# Substitutions in a minibinder against a helix-turn-helix regulator

The target, a helix-turn-helix transcriptional regulator from Bacteroidota: MKLNNPDLKNDKKQTTSGKKESCTKIIQPVQDALYVLSGKWKLPIIISLTYGNKRFSQMAREIPKITDRMLAKELRELEINQLVKRKVYDSIPVMVEYSLTEYGKTLNPAIDELYKWGVQHRKKIIGKD

The starting binder, 93 residues long: MKLLEVDFKDKEEAEELMKLLKGEEPVEPDDGVIIYYFKLGPYNITGLAIDRGDGEYEYSAFIEYPESDAELVKKNPQAIIEEVIKELREKKQ

Predicted starting complex, target first:
């Protein structure tokens, strides 16, 4: 994401409201996104599901240190926010798979940019490639 | 909708809820984890039974509720669990 928003360049002081609106126009949506993705586990779960539909136990094994209780809670929150969905398969016993919704997939470009920045940041701070 | 994790009054309550849920809602059987679902009015109840690997289960429950009910639900989540149990018992008749 590039911050080339003209509102960020608006340094006018004639109206405090105008200056705050310019900054707030960028801050508020970013805060909304961070709120939806908050915590240790939501992004790892979304990334896991980017690689394919998963059963509960598959995600539990893939995501280091997550407990079953945490995974169940986080998946339910992601479902409530319409980022993840469950599919019940007609089998014996019943099988359930989790996947990203179409809305959830819209996070992929943002995650990719976070990844790119994260690689660069690790190189800068740790000195590793 | 918001989600609240509920503390059970005791193990007996947790075991009763899970036993009743097993007969009523789709179960998500997965290695070591069983997830139950039940709807009570505007609330969705999730029951979670985790196999500890020794034949014992760890139980948890979540209440999913509309934001407009947040004060009611947070004030006494136990009452909602008790109503779920009551309703499920009555369905068994």
């Amino acid at each position: 994401m590039k911050l080339n928003n003209p509102d960020l360049k608006n340094d006018k002081k004639q109206t405090t409201s105008g200056k705050k609106e310019s900054c707030t126009k960028i801050i508020q949506p970013v805060q909304d996104a961070l709120y939806v993705l908050s915590g240790k586990w939501k992004l790892p779960i979304i990334i896991s599901l980017t690689y394919g539909n998963k059963r509960f136990s598959q995600m539990a094994r893939e995501i280091p240190k997550i407990t079953d209780r945490m995974l169940a809670k986080e998946l339910r929150e992601l479902e409530i926010n319409q980022l993840v969905k469950r599919k019940v398969y007609d089998s014996i016993p019943v099988m359930v798979e989790y996947s990203l919704t179409e809305y959830g997939k819209t996070l992929n470009p943002a995650i990719d940019e976070l990844y790119k920045w994260g690689v660069q940041h690790r190189k800068k701070i740790i000195g590793k490639d | 909708m918001k989600l609240l994790e509920v503390d059970f009054k005791d193990k007996e309550e947790a075991e009763e809820l899970m036993k009743l849920l097993k007969g009523e809602e789709p179960v998500e059987p997965d290695d070591g984890v069983i997830i139950y679902y039940f709807k009570l009015g505007p609330y969705n109840i999730t029951g979670l039974a985790i196999d500890r690997g020794d034949g014992e289960y760890e139980y948890s429950a979540f209440i999913e509720y509309p934001e407009s009910d947040a004060e009611l639900v947070k004030k006494n989540p136990q009452a909602i669990i008790e109503e779920v149990i009551k309703e499920l018992r009555e369905k068994k008749q």

The target's site is rich in positive charge. Its helices present Arg69, Lys73 and Arg76 alongside Phe56, Ser57, Ala72 and Ile80, while its strands contribute Arg86, Val96 and Tyr98. The binder meets this surface with its own strands.

Every structure and binding effect here is computed, not measured. Each variant is made from, and compared with, the best design so far, called the baseline.

## Phe62 to Glu, Glu64 to Ile

Problem: Is it true that Phe62 to Glu with Glu64 to Ile leaves binding unaffected?

Solution: No, predicted binding drops sharply, and no reliable pose emerges. In the baseline, Phe62 rests against target Ala72 and Lys73, while Glu64 forms a salt bridge with target Arg76 and touches Ile80. Losing either the ring or the charge pair could be responsible.

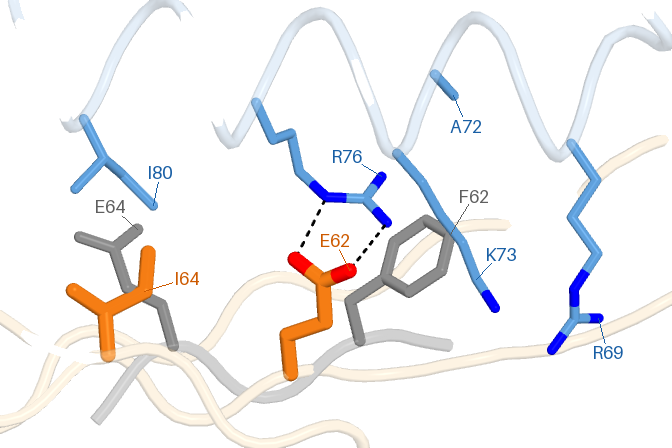
Phe62 to Glu and Glu64 to Ile, with old side chains gray, new ones orange, and target Arg69, Ala72, Lys73, Arg76 and Ile80 blue. Only one of the repeated predictions is pictured each time, with dashes for its possible hydrogen bonds; the discussion ignores those that don't recur across predictions.

## Glu5 to Arg, Phe62 to Pro

Problem: Do Glu5 to Arg and Phe62 to Pro improve binding?

Solution: No, modelled binding is far worse, and the binder cannot be placed with confidence. Glu5 normally pairs with target Arg69, which arginine would probably repel. Proline removes the aromatic ring and also suits strands poorly.

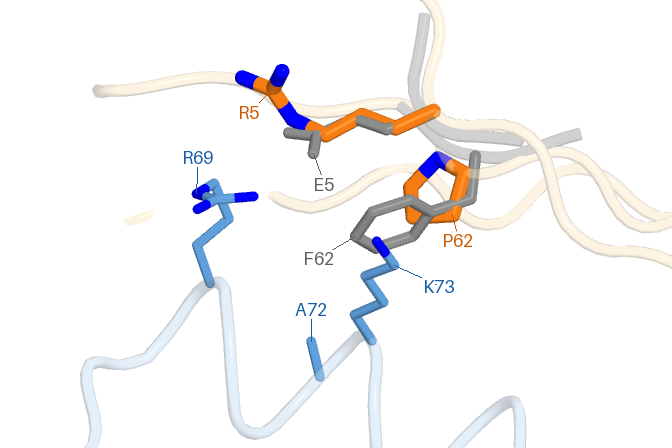
Phe62 to Pro and Glu5 to Arg, overlaid on the baseline pose beside target Arg69, Ala72 and Lys73.

## Arg52 to Lys

Problem: What does Arg52 to Lys do to affinity?

Solution: Predicted affinity increases, and this variant becomes the baseline. Neither side chain touches the target consistently, so the contacts do not explain the gain.

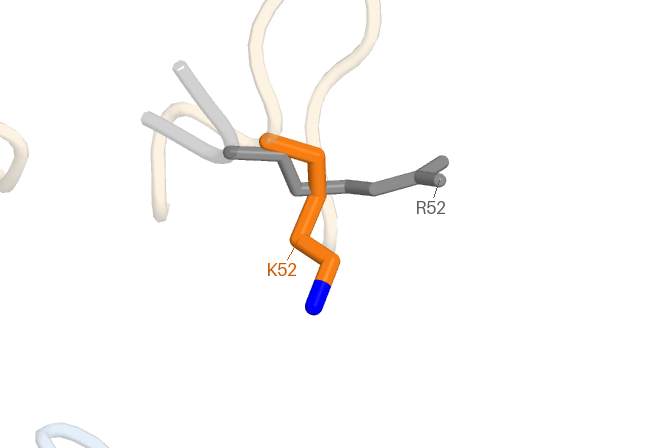
Arg52 to Lys, with no target residue near enough to draw.

## Glu5 to Lys, Glu64 to Asp

Problem: Does the binder bind better with Glu5 to Lys and Glu64 to Asp?

Solution: No, it is predicted to bind far worse, with no dependable pose. Lysine reverses the charge facing target Arg69, while the shorter aspartate may struggle to reach target Arg76.

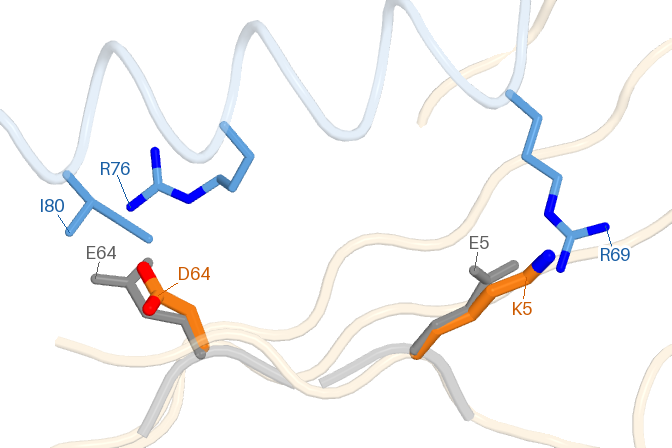
Glu5 to Lys and Glu64 to Asp, overlaid on the baseline pose beside target Arg69, Arg76 and Ile80.

## Glu28 to Ile, Asp30 to Ser, Tyr37 to Gln

Problem: Do Glu28 to Ile, Asp30 to Ser and Tyr37 to Gln disrupt association?

Solution: Yes, modelled association is severely disrupted, leaving the pose uncertain. In the baseline, Glu28 hydrogen-bonds to target Tyr98, and Tyr37 lies against target Arg86. Asp30 hydrogen-bonds to the target's Ser57 side chain and its backbone at Phe56 and Ser57. Disturbing any of these could contribute.

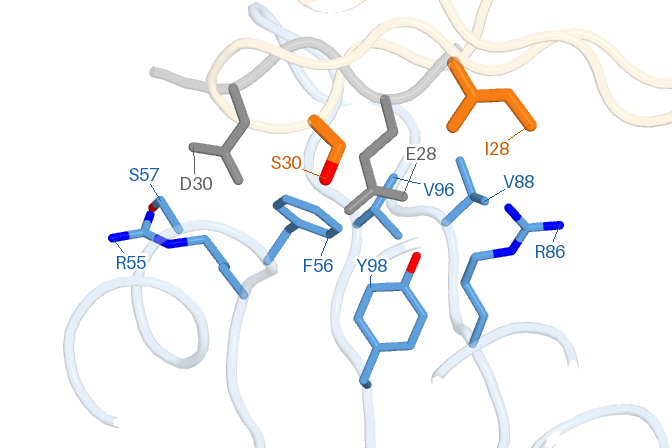
Asp30 to Ser and Glu28 to Ile near target Phe56, Ser57, Arg86, Val96 and Tyr98.

## Glu28 to Gln, Ser60 to Ala

Problem: Do Glu28 to Gln and Ser60 to Ala impair binding?

Solution: No, they improve predicted binding, and both join the baseline. Gln28 keeps glutamate's contacts with target Val96 and Tyr98, including the hydrogen bond. Ala60 settles against target Arg69, which serine only grazes, and binder Tyr37 gains a hydrogen bond to target Arg86. Neither substitution can claim the gain alone.

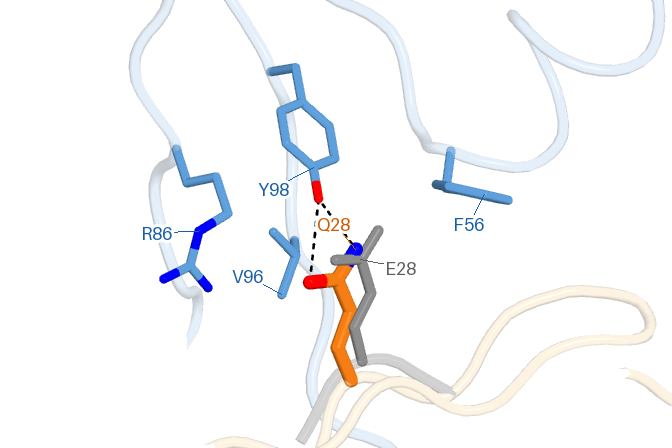
Glu28 to Gln near target Phe56, Arg86, Val96 and Tyr98.

## Tyr37 to Met

Problem: Is it true that Tyr37 to Met leaves binding unaffected?

Solution: No, computed binding falls steeply. Methionine still touches target Arg86 but lacks tyrosine's hydrogen bond to it. Binder Gln28 also loses its bond to target Tyr98, and Asp30 its bond to the target's Ser57 backbone. A hydrogen-bonding side chain here may help seat neighbouring contacts.

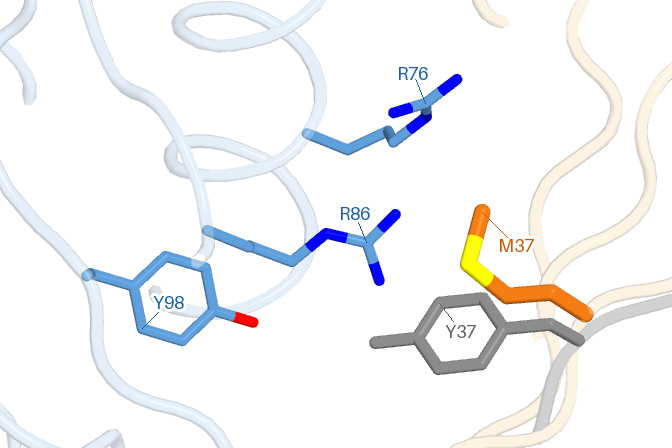
Tyr37 to Met near target Arg76, Arg86 and Tyr98.

## Leu3 to Phe, Glu5 to Ser, Glu58 to Asp

Problem: Do Leu3 to Phe, Glu5 to Ser and Glu58 to Asp improve binding?

Solution: No, predicted binding is much worse, without a trustworthy pose. Both glutamates form salt bridges with target Arg69, so one partner is removed and the other shortened. Phenylalanine may also crowd leucine's place against target Arg76, Glu77 and Ile80.

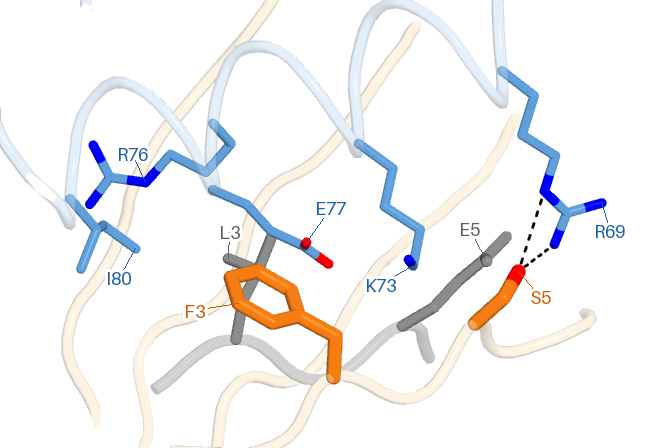
Leu3 to Phe and Glu5 to Ser near target Arg69, Lys73, Arg76, Glu77 and Ile80.

## Asp30 to Thr, Tyr59 to Asn, Phe62 to Met

Problem: How do Asp30 to Thr, Tyr59 to Asn and Phe62 to Met affect affinity?

Solution: Expected affinity decreases greatly. Thr30 touches target Phe56 but loses aspartate's hydrogen bonds and its salt bridge to target Arg55. Met62 contacts target Lys73 and Arg76, leaving Ala72, while binder position 59 stays peripheral. The lost polar network is a plausible cause, though it is not isolated.

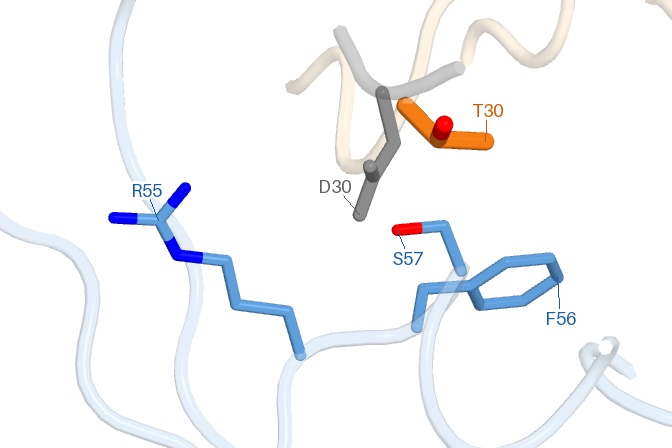
Asp30 to Thr near target Arg55, Phe56 and Ser57.

## Gly23 to Ala, Pro29 to Glu, Tyr37 to Arg

Problem: Does the binder bind better with Gly23 to Ala, Pro29 to Glu and Tyr37 to Arg?

Solution: Yes, it is predicted to bind better, and all three are carried forward. Ala23 and Glu29 make no lasting target contact. Arg37 gives up tyrosine's hydrogen bond and sits near target Arg76 and Arg86, where like charges should repel. However, binder Gln28 gains a hydrogen bond to target Arg86, and binder Val33 meets target Asp68, which may compensate.

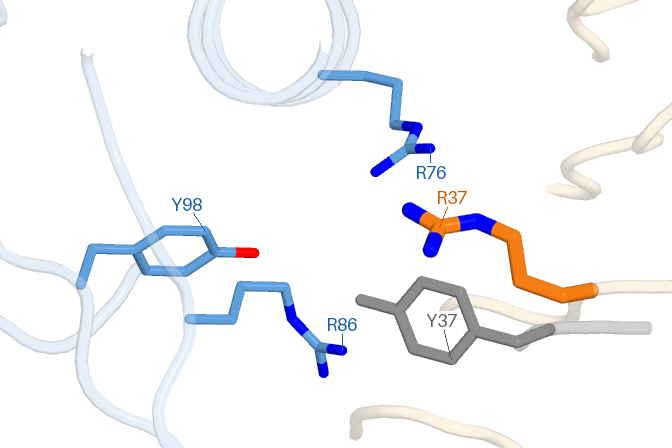
Tyr37 to Arg near target Arg76, Arg86 and Tyr98.

## Gln28 to Glu, Gly41 to Pro, Glu64 to Ser

Problem: Do Gln28 to Glu, Gly41 to Pro and Glu64 to Ser disrupt association?

Solution: No, modelled association is about the same, and the baseline stays. Glu28 turns a hydrogen bond with target Arg86 into a salt bridge, while Ser64 does the reverse at target Arg76, so the two may offset each other. Pro41 sits in a loop without steady target contact.

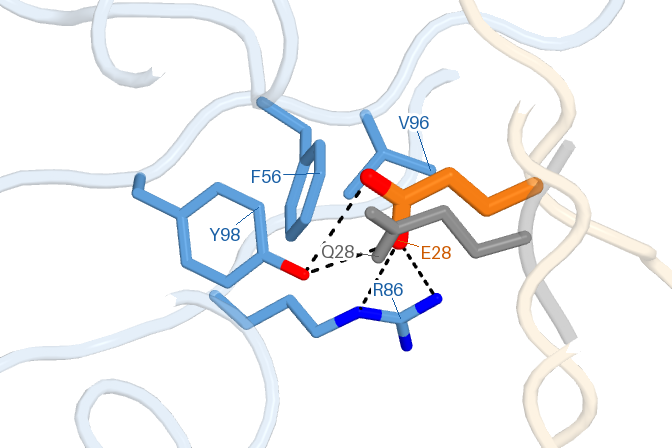
Gln28 to Glu near target Phe56, Arg86, Val96 and Tyr98.

## Met1 to Leu, Glu58 to Gln

Problem: Do Met1 to Leu and Glu58 to Gln impair binding?

Solution: Yes, predicted binding is impaired. Either residue at position 1 only brushes target Ile80, so the likelier cause is that neutral Gln58 loses the salt bridge to target Arg69.

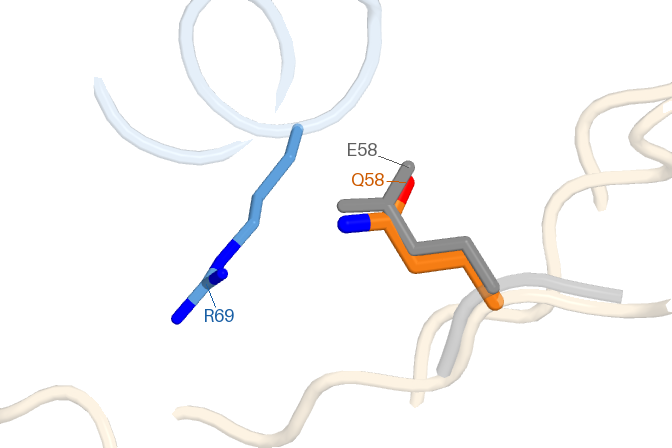
Glu58 to Gln near target Arg69.

## Glu25 to Gly, Asp31 to Gly

Problem: Is it true that Glu25 to Gly with Asp31 to Gly leaves binding unaffected?

Solution: No, computed binding rises, and both loop glycines enter the baseline. Position 25 has no stable target contact before or after, and position 31 only skims target Ser57, losing a faint touch on Arg61. These contacts leave the gain unexplained.

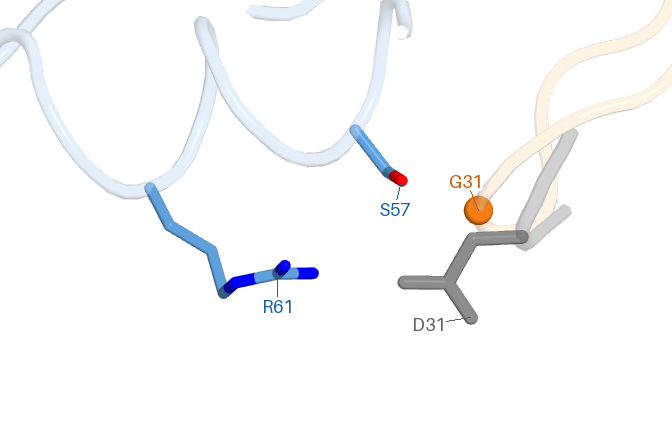
Asp31 to Gly near target Ser57 and Arg61.

## Glu5 to Gln

Problem: Does Glu5 to Gln improve binding?

Solution: No, predicted binding is far worse, and no convincing pose remains. Glutamine has nearly glutamate's shape but cannot form its salt bridge to target Arg69. This lone substitution points to the charge itself, consistent with the arginine, lysine and serine variants.

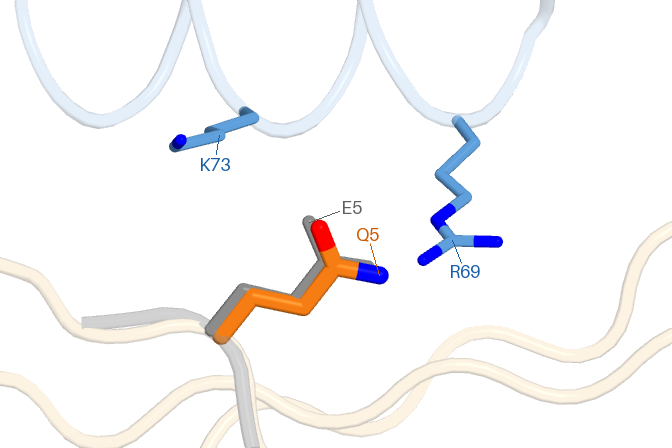
Glu5 to Gln, overlaid on the baseline pose beside target Arg69 and Lys73.

## Lys2 to Gln

Problem: What effect does Lys2 to Gln have on affinity?

Solution: There is no discernible effect on predicted affinity, and the baseline keeps lysine. Both residues hydrogen-bond to target Tyr35, suggesting that charge is dispensable here.

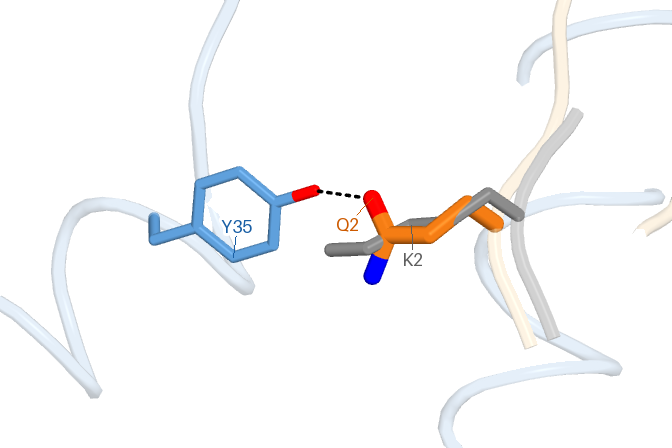
Lys2 to Gln near target Tyr35.

## Met1 to Tyr, Phe62 to Leu

Problem: Does the binder bind better with Met1 to Tyr and Phe62 to Leu?

Solution: No, it is expected to bind worse. Position 1 remains marginal, but Leu62 loses target Ala72 and scarcely reaches Lys73, while binder Leu48 loses contact with target Arg69. Leucine probably covers this helix less well than the aromatic ring.

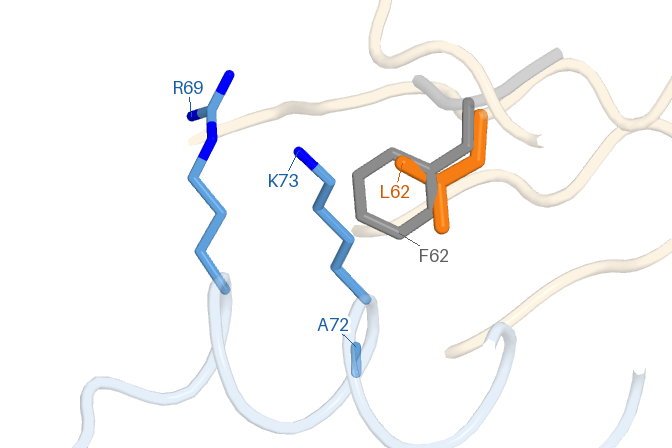
Phe62 to Leu near target Arg69, Ala72 and Lys73.

## What this target wants from a binder

The best design, predicted to bind far better than the start: MKLLEVDFKDKEEAEELMKLLKAEGPVQEDGGVIIYRFKLGPYNITGLAIDKGDGEYEYAAFIEYPESDAELVKKNPQAIIEEVIKELREKKQ

It carries Gly23 to Ala, Glu25 to Gly, Glu28 to Gln, Pro29 to Glu, Asp31 to Gly, Tyr37 to Arg, Arg52 to Lys and Ser60 to Ala.

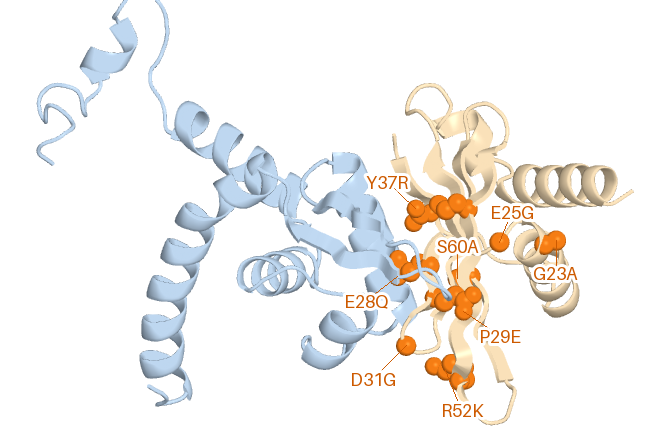
The final complex, with the target pale blue, the binder pale orange and side chains that differ from the start as orange spheres.

The predictions favor negative charge around target Arg69, most clearly from Glu5 and probably from Glu58, with Ala60 packed alongside. They also favor Asp30 bonding to the target backbone at Phe56 and Ser57, and Phe62 covering target Ala72 and Lys73, although that evidence comes from combined substitutions. Binder Leu3, Val33, Leu48 and Ile50 supply nonpolar packing. Position 28 suits glutamine or glutamate, which can bond to target Arg86 and Tyr98, while position 64 appears to accept glutamate or serine facing target Arg76.

The predictions disfavor neutralizing or reversing the charge at position 5, replacing Asp30 or Phe62, and placing methionine at position 37, where tyrosine and arginine are both accommodated.